A phenylalanine on a strand of the target, a porin family protein from Bacteroidales, marked the site for this 71-residue minibinder, together with a leucine on a nearby loop. Every structure and binding outcome described here was computed, not measured.

Target sequence: MKKKLLFLALILSINFSHAQVFNTGETLSHKAFSIGVEPVVLMNGSNDFMLFLHGGYGIKKGVDLCITGGLLGTNSYFGANLEFSMGRHISLAFGAHDFGNFGIDGTLNTSIGITRGVKLYAGLDSDLNFPKNGDTQLLVWLPIGVDIALRKNVSFLFESEIGLTDPAYNLIGGGLMFYF

Starting binder: DEEGFRDLKRRYERFKREIPRLADKDPLRGFMASAHLFNLSNFMGGYERAPSPEVLAKAQIHADAIEELLA

Backbone model:
């Protein structure tokens, strides 16, 4: 009995170090997959609910690919990014998206473990959007979130993003991340 | 404007009756319509607090999405 419990604890401990697609400051392991479902509320004139779907793939150590779709909001979202490990708890991501207008994005994230299975993360999230009729817009957010490992291959995430530029709406989101 | 908002209120009351019937036949379309109804309600409330053409237009986008799902 004691060997089985210790083995389960070791497996759970190993799984807690997997990278998160939700901008947690860690990249996916080589050939790992992730699928995420993230309900989000955008405060863009009122409360605008969206459902984000995330897919991630570990291309190589320290590099992953993320694809994101967002439905049911005022605008639909589609985007992709590459995420690079910049250190043990730091990642940098670059990508492009369409969210009513075409844009490019950059994200810097870092994380810290509070206790076993719980990490806090924060960063800087930037969009540069190119409206067809209007000036280029710079949106910058301060994301702050928590990653709670529910099981060896399932995490719950909760995130708030504070808008730091005029066009950047505040938002809150949460969801489940599945690792394969 | 005032007429556009009154039309949204009439559509909203209709959607509250029709979306449950849609959900019984097609749960996925019912879920999508319910999410749009939630957003419609939020933007209608936003319009009442601070009327603007932009907020009204956002509400109308969600109402139109519900009409398409109900069709």
């Amino acid at each position: 009995m004691k060997k089985k419990l210790l083995f389960l604890a070791l497996i759970l401990s190993i799984n807690f170090s997997h990278a998160q697609v939700f901008n947690t400051g860690e990249t996916l392991s080589h050939k790992a997959f992730s699928i995420g479902v993230e309900p989000v509320v955008l405060m863009n004139g009122s409360n605008d609910f969206m459902l984000f779907l995330h897919g991630g793939y570990g291309i190589k150590k320290g590099v992953d690919l993320c694809i994101t779709g967002g439905l049911l909001g005022t605008n639909s979202y589609f985007g992709a990014n590459l995420e690079f490990s910049m250190g043990r708890h730091i990642s940098l991501a670059f990508g492009a998206h369409d969210f009513g207008n075409f844009g490019i994005d950059g994200t810097l994230n870092t994380s810290i473990g509070i206790t076993r299975g719980v990490k806090l993360y924060a960063g800087l999230d930037s969009d540069l959007n190119f409206p067809k009729n209007g000036d280029t817009q710079l949106l910058v957010w301060l994301p702050i979130g928590v990653d709670i490992a529910l099981r060896k291959n399932v995490s719950f995430l909760f995130e708030s993003e504070i808008g730091l530029t005029d066009p950047a709406y505040n938002l809150i989101g949460g969801g489940l991340m599945f690792y394969f | 404007d005032e007429e556009g908002f009154r039309d949204l209120k009439r559509r909203y009351e209709r959607f509250k009756r029709e979306i449950p019937r849609l959900a019984d036949k097609d749960p996925l379309r019912g879920f999508m319509a319910s999410a749009h109804l939630f957003n419609l309600s939020n933007f209608m409330g936003g319009y009442e607090r601070a009327p603007s053409p932009e907020v009204l237009a956002k509400a109308q986008i969600h109402a139109d999405a519900i009409e398409e799902l109900l069709a």

Helices 2 and 3 of the binder faced target strand residues N47, D48 and F49 and target loop residues N44 to S46 and L72 to T74. Below, residues belong to the binder unless marked as the target's. The starting design served as the first lead.

Step 1 was M32E+G46S+H62N. M32 had packed on target L72, G46 had no steady contact, and H62 had rested on target G73 and hydrogen-bonded to target T74. The variant ranked far lower, with no reliable binding mode. A charge beside the leucine or a side chain too short to replace the histidine could have been responsible.

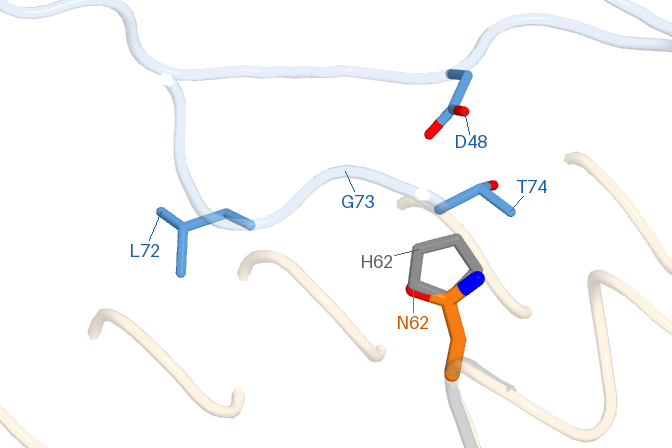
H62N overlaid on the earlier pose near target D48, L72, G73 and T74, with the old side chain gray, the new one orange and the target's residues blue. Here and below, any dashes link polar atoms that lie close in one sampled model; some don't hold up in repeat predictions, and the text doesn't count them.

Step 2 introduced F38Y+N42F+E54R. F38 had lain against target F49, while E54 lacked a steady partner. N42 had hydrogen-bonded to the backbone of target N47 and, through its own backbone, to target S46. The combination was predicted to be severely damaging, and no dependable complex emerged. Phenylalanine cannot make the side-chain hydrogen bond of N42, one possible cause.

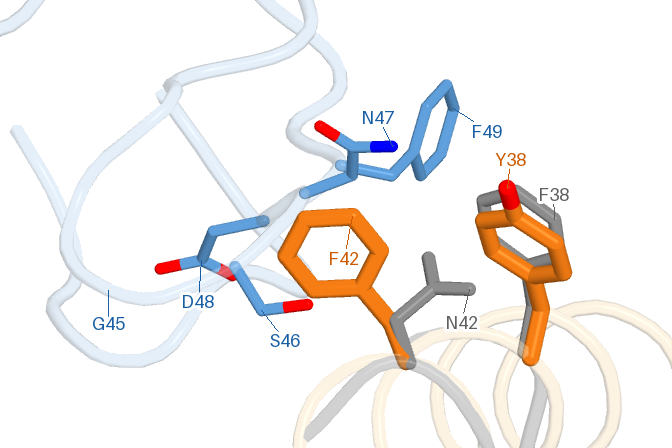
N42F and F38Y overlaid on the earlier pose beside target G45 to F49.

In step 3, F43I+E54Y replaced a ring that had packed on target S46 and D48, along with the noncontacting E54. This was a poorer predicted binder. I43 only grazed those residues, and Y54 found no partner. K58 gained a salt bridge to target D48, but N42 lost its hydrogen bonds and N39 its packing on target D48. The flat ring may have supported the neighboring polar contacts better than a branched side chain did.

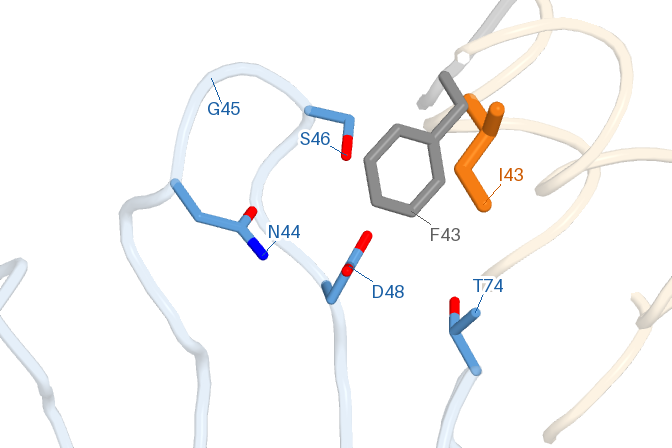
F43I with target N44, G45, S46, D48 and T74.

Step 4, N42D+E54Y+I61V, altered the hydrogen-bonding N42, the noncontacting E54, and I61, which had brushed target T74. It ranked far below the current lead and could not be placed with confidence. Aspartate lacks the amide donor of asparagine and would add negative charge near target D48, although its effect was not isolated.

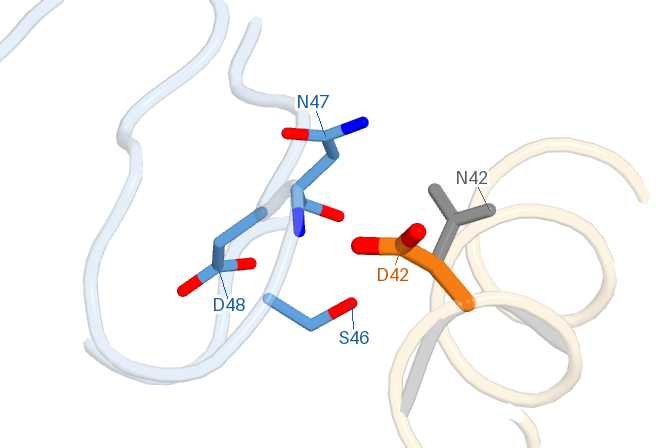
N42D overlaid on the earlier pose beside target S46, N47 and D48.

Step 5 combined F31W+E54R+I61Q. F31 had lightly touched target L51 and L72, I61 had lightly touched target T74, and E54 had no steady contact. The mutations were predicted to be damaging. The binder adopted a different pose, with only glancing contacts from W31 to target D166, R54 to target T74, and Q61 to target G45 and S46. The larger or more polar side chains may have fitted the original arrangement poorly.

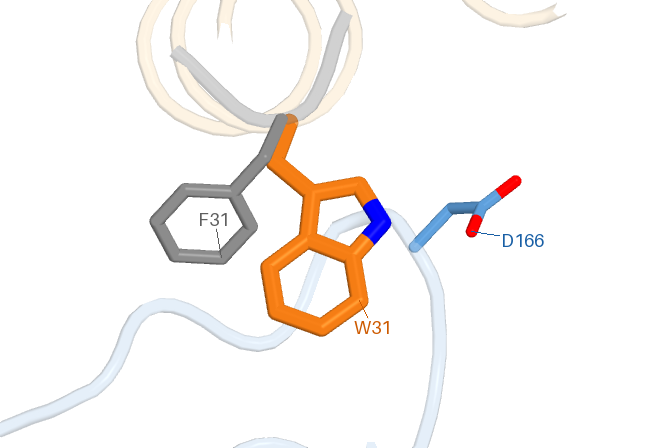
F31W near target D166, with the old binder overlaid on the new pose.

Step 6 paired G4A+I61V, changing a helix 1 glycine away from the target and the isoleucine that grazed target T74. The pair was predicted to be advantageous and became the current lead. V61 now packed on target T74, while A4 made no steady contact. Valine may have fitted the threonine better, and alanine may have stabilized the helix. I61V had also been present in step 4, which pointed to the other mutations in that setback.

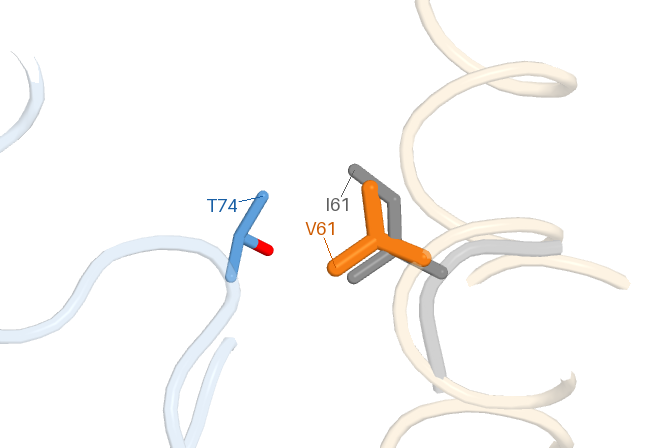
I61V beside target T74.

In step 7, F43L+V61A replaced side chains that had packed on target G45, S46 and D48 (F43) and on target T74 (V61). The design ranked lower. Its pose shifted, L43 barely reached target S46 and T74, and A61 had no steady contact. The hydrogen bonds from N42 to target S46 and from K58 to the backbone of target N44 disappeared. The smaller side chains probably left the loops less well supported.

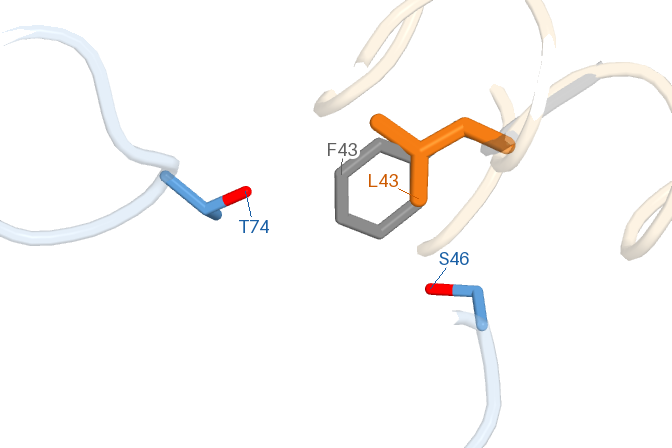
F43L near target S46 and T74, with the old binder overlaid on the new pose.

Step 8 was A35N+V55I. A35 had sat against target F49 and L72, and V55 had skimmed target G45. A far poorer predicted binder resulted, without a trustworthy pose. Burying a polar amide between hydrophobic side chains was a plausible cost, though crowding by I55 could not be excluded.

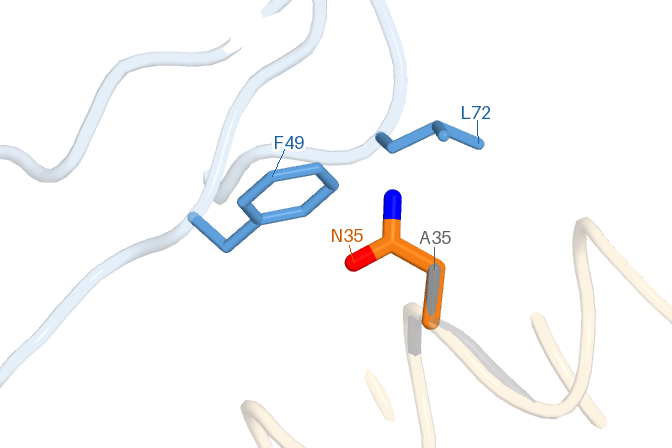
A35N overlaid on the earlier pose beside target F49 and L72.

Step 9, F15L+A35I+G46S, again changed the alanine against target F49 and L72, plus two residues without steady target contacts. It ranked higher, and all three mutations were carried forward. I35 packed on the same hydrophobic pair, binder S46 hydrogen-bonded to target S46, and L15 stayed out of the interface. H36 gained a hydrogen bond to the backbone of target L72, while F38 lost its packing on target F49. Isoleucine probably filled the nonpolar patch more fully, but the serine may also have contributed, making it an unlikely sole cause of the drop in step 1.

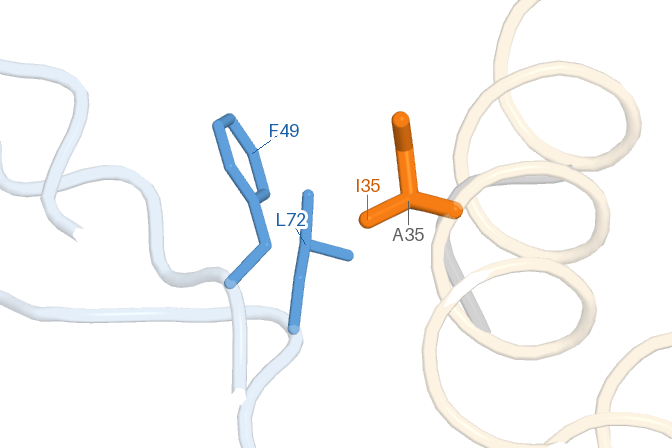
A35I against target F49 and L72.

Step 10 introduced N39S+N42T. N39 had packed on target D48 and F49 and hydrogen-bonded to target D48 and the backbones of target F49 and L72. N42 had bonded to target S46 and N47. The pair was predicted to be highly damaging, and the binder's placement became uncertain. Although polar, serine and threonine probably lacked the reach and bonding geometry of the amides.

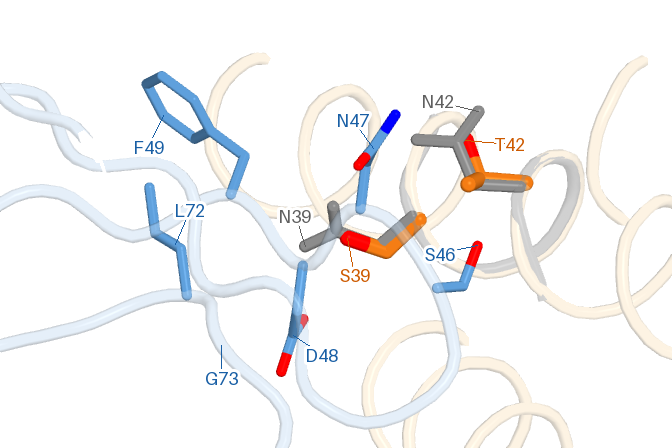
N39S and N42T overlaid on the earlier pose near target S46 to F49, L72 and G73.

Step 11 was N39I+F43A+H62R. N39 had bridged the target's strand and L72 loop, F43 had covered target G45, S46 and D48, and H62 had packed on target G73 while hydrogen-bonding to target D48 and T74. The variant ranked far lower and yielded no reliable pose. All three had contacted target D48, so the surroundings of that aspartate were probably disrupted.

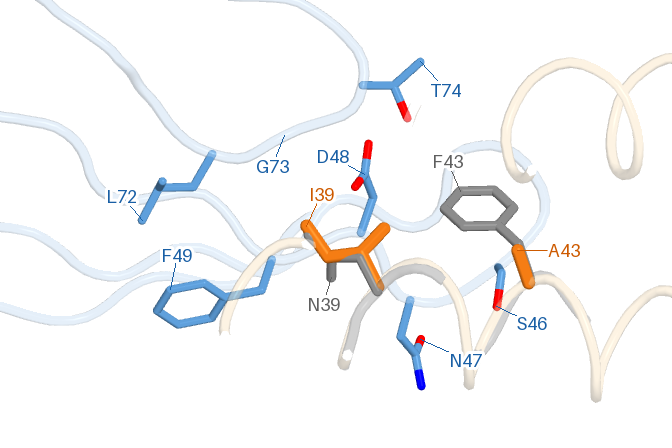
N39I and F43A overlaid on the earlier pose near target S46 to F49 and L72 to T74.

In step 12, N39A+N42G+V61F replaced both hydrogen-bonding asparagines and the valine on target T74. This was a much poorer predicted binder, with no convincing complex. Alanine and glycine offer no side-chain hydrogen bonds, glycine may have loosened helix 2, and phenylalanine may have crowded the threonine.

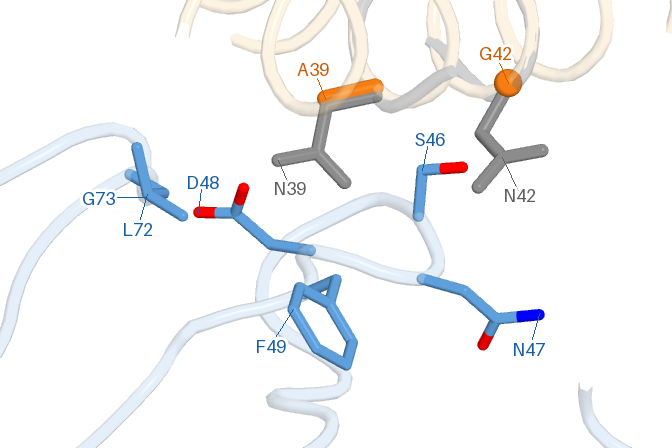
N39A and N42G overlaid on the earlier pose near target S46 to F49, L72 and G73.

Step 13, P27A+G30A+S52N, changed two helix 2 residues and a loop residue, none in steady contact with the target. The set was predicted to be advantageous and became the current lead. The new residues stayed off the target too, so contacts did not explain the gain. Replacing proline and glycine with alanine may have steadied the main binding helix.

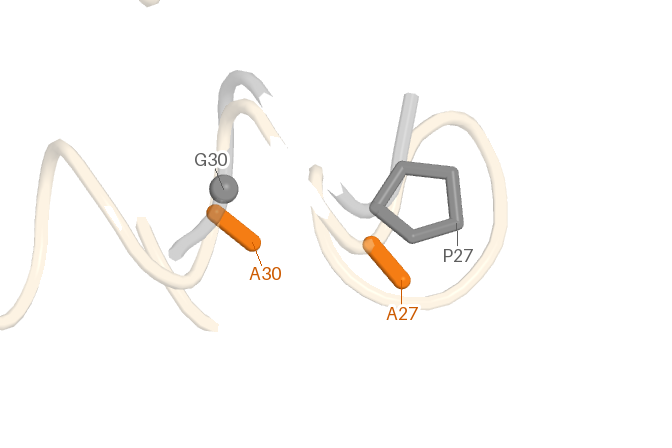
P27A and G30A, with no target residue close enough to be drawn.

Step 14 brought M32Y+N39Y+N42L, replacing the methionine on target L72 and the asparagines bonded to the target's backbone. It ranked far lower, and no binding mode was credible. Bulkier residues probably could not reproduce the close polar fit of the amides.

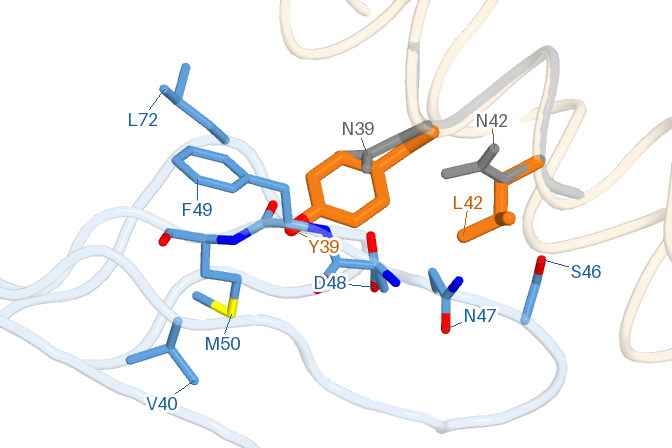
N39Y and N42L overlaid on the earlier pose near target V40, S46 to M50 and L72.

Step 15 was E2L+R17E+F38Y, at positions that had no steady target contact in the current lead. The mutations were predicted to be strongly damaging. The binder took a different pose, with Y38 against target Q137, L139, P167 and Y169, while L2 and E17 remained without partners. Tyrosine may have favored a competing surface, or the helix 1 mutations may have disturbed the fold.

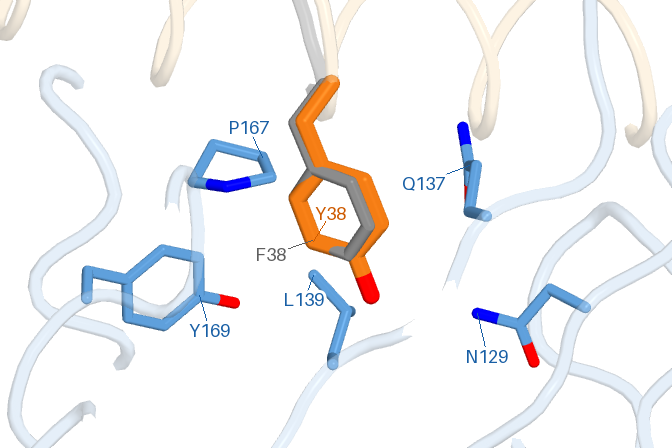
F38Y near target N129, Q137, L139, P167 and Y169, with the old binder overlaid on the new pose.

The best design was that of step 13, carrying G4A+F15L+P27A+G30A+A35I+G46S+S52N+I61V. It was a far better predicted binder than the start, with a confidently modelled interface.

Final binder: DEEAFRDLKRRYERLKREIPRLADKDALRAFMASIHLFNLSNFMGSYERAPNPEVLAKAQVHADAIEELLA

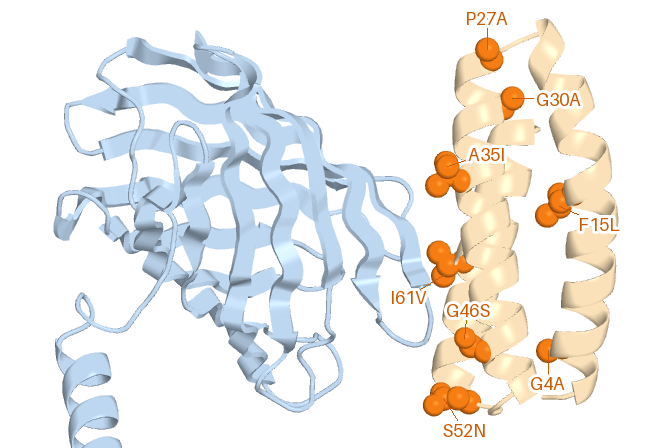
The final complex, with the target pale blue, the binder pale orange and the side chains that differ from the start as orange spheres.

Overall, the predictions favored a polar center flanked by close packing, though no mutation was tested alone. At the center, N39 and N42 supplied amides to the target's backbone, and every variant replacing either ranked far lower. Target F49 and L72 favored nonpolar partners, with I35 on both and M32 on the leucine, whose backbone also bonded to H36. The target's N44 to S46 loop was met by aromatic F43, a small polar residue in binder S46, and V55 and K58. Near target T74, the preferred residues were a compact valine at 61 and a histidine at 62 that also reached target D48. Helix-favoring alanines away from the interface accompanied gains. The predictions disfavored designs that gave up either asparagine, shrank F43, put charged or polar groups against the hydrophobic patch, or carried tyrosine at 38.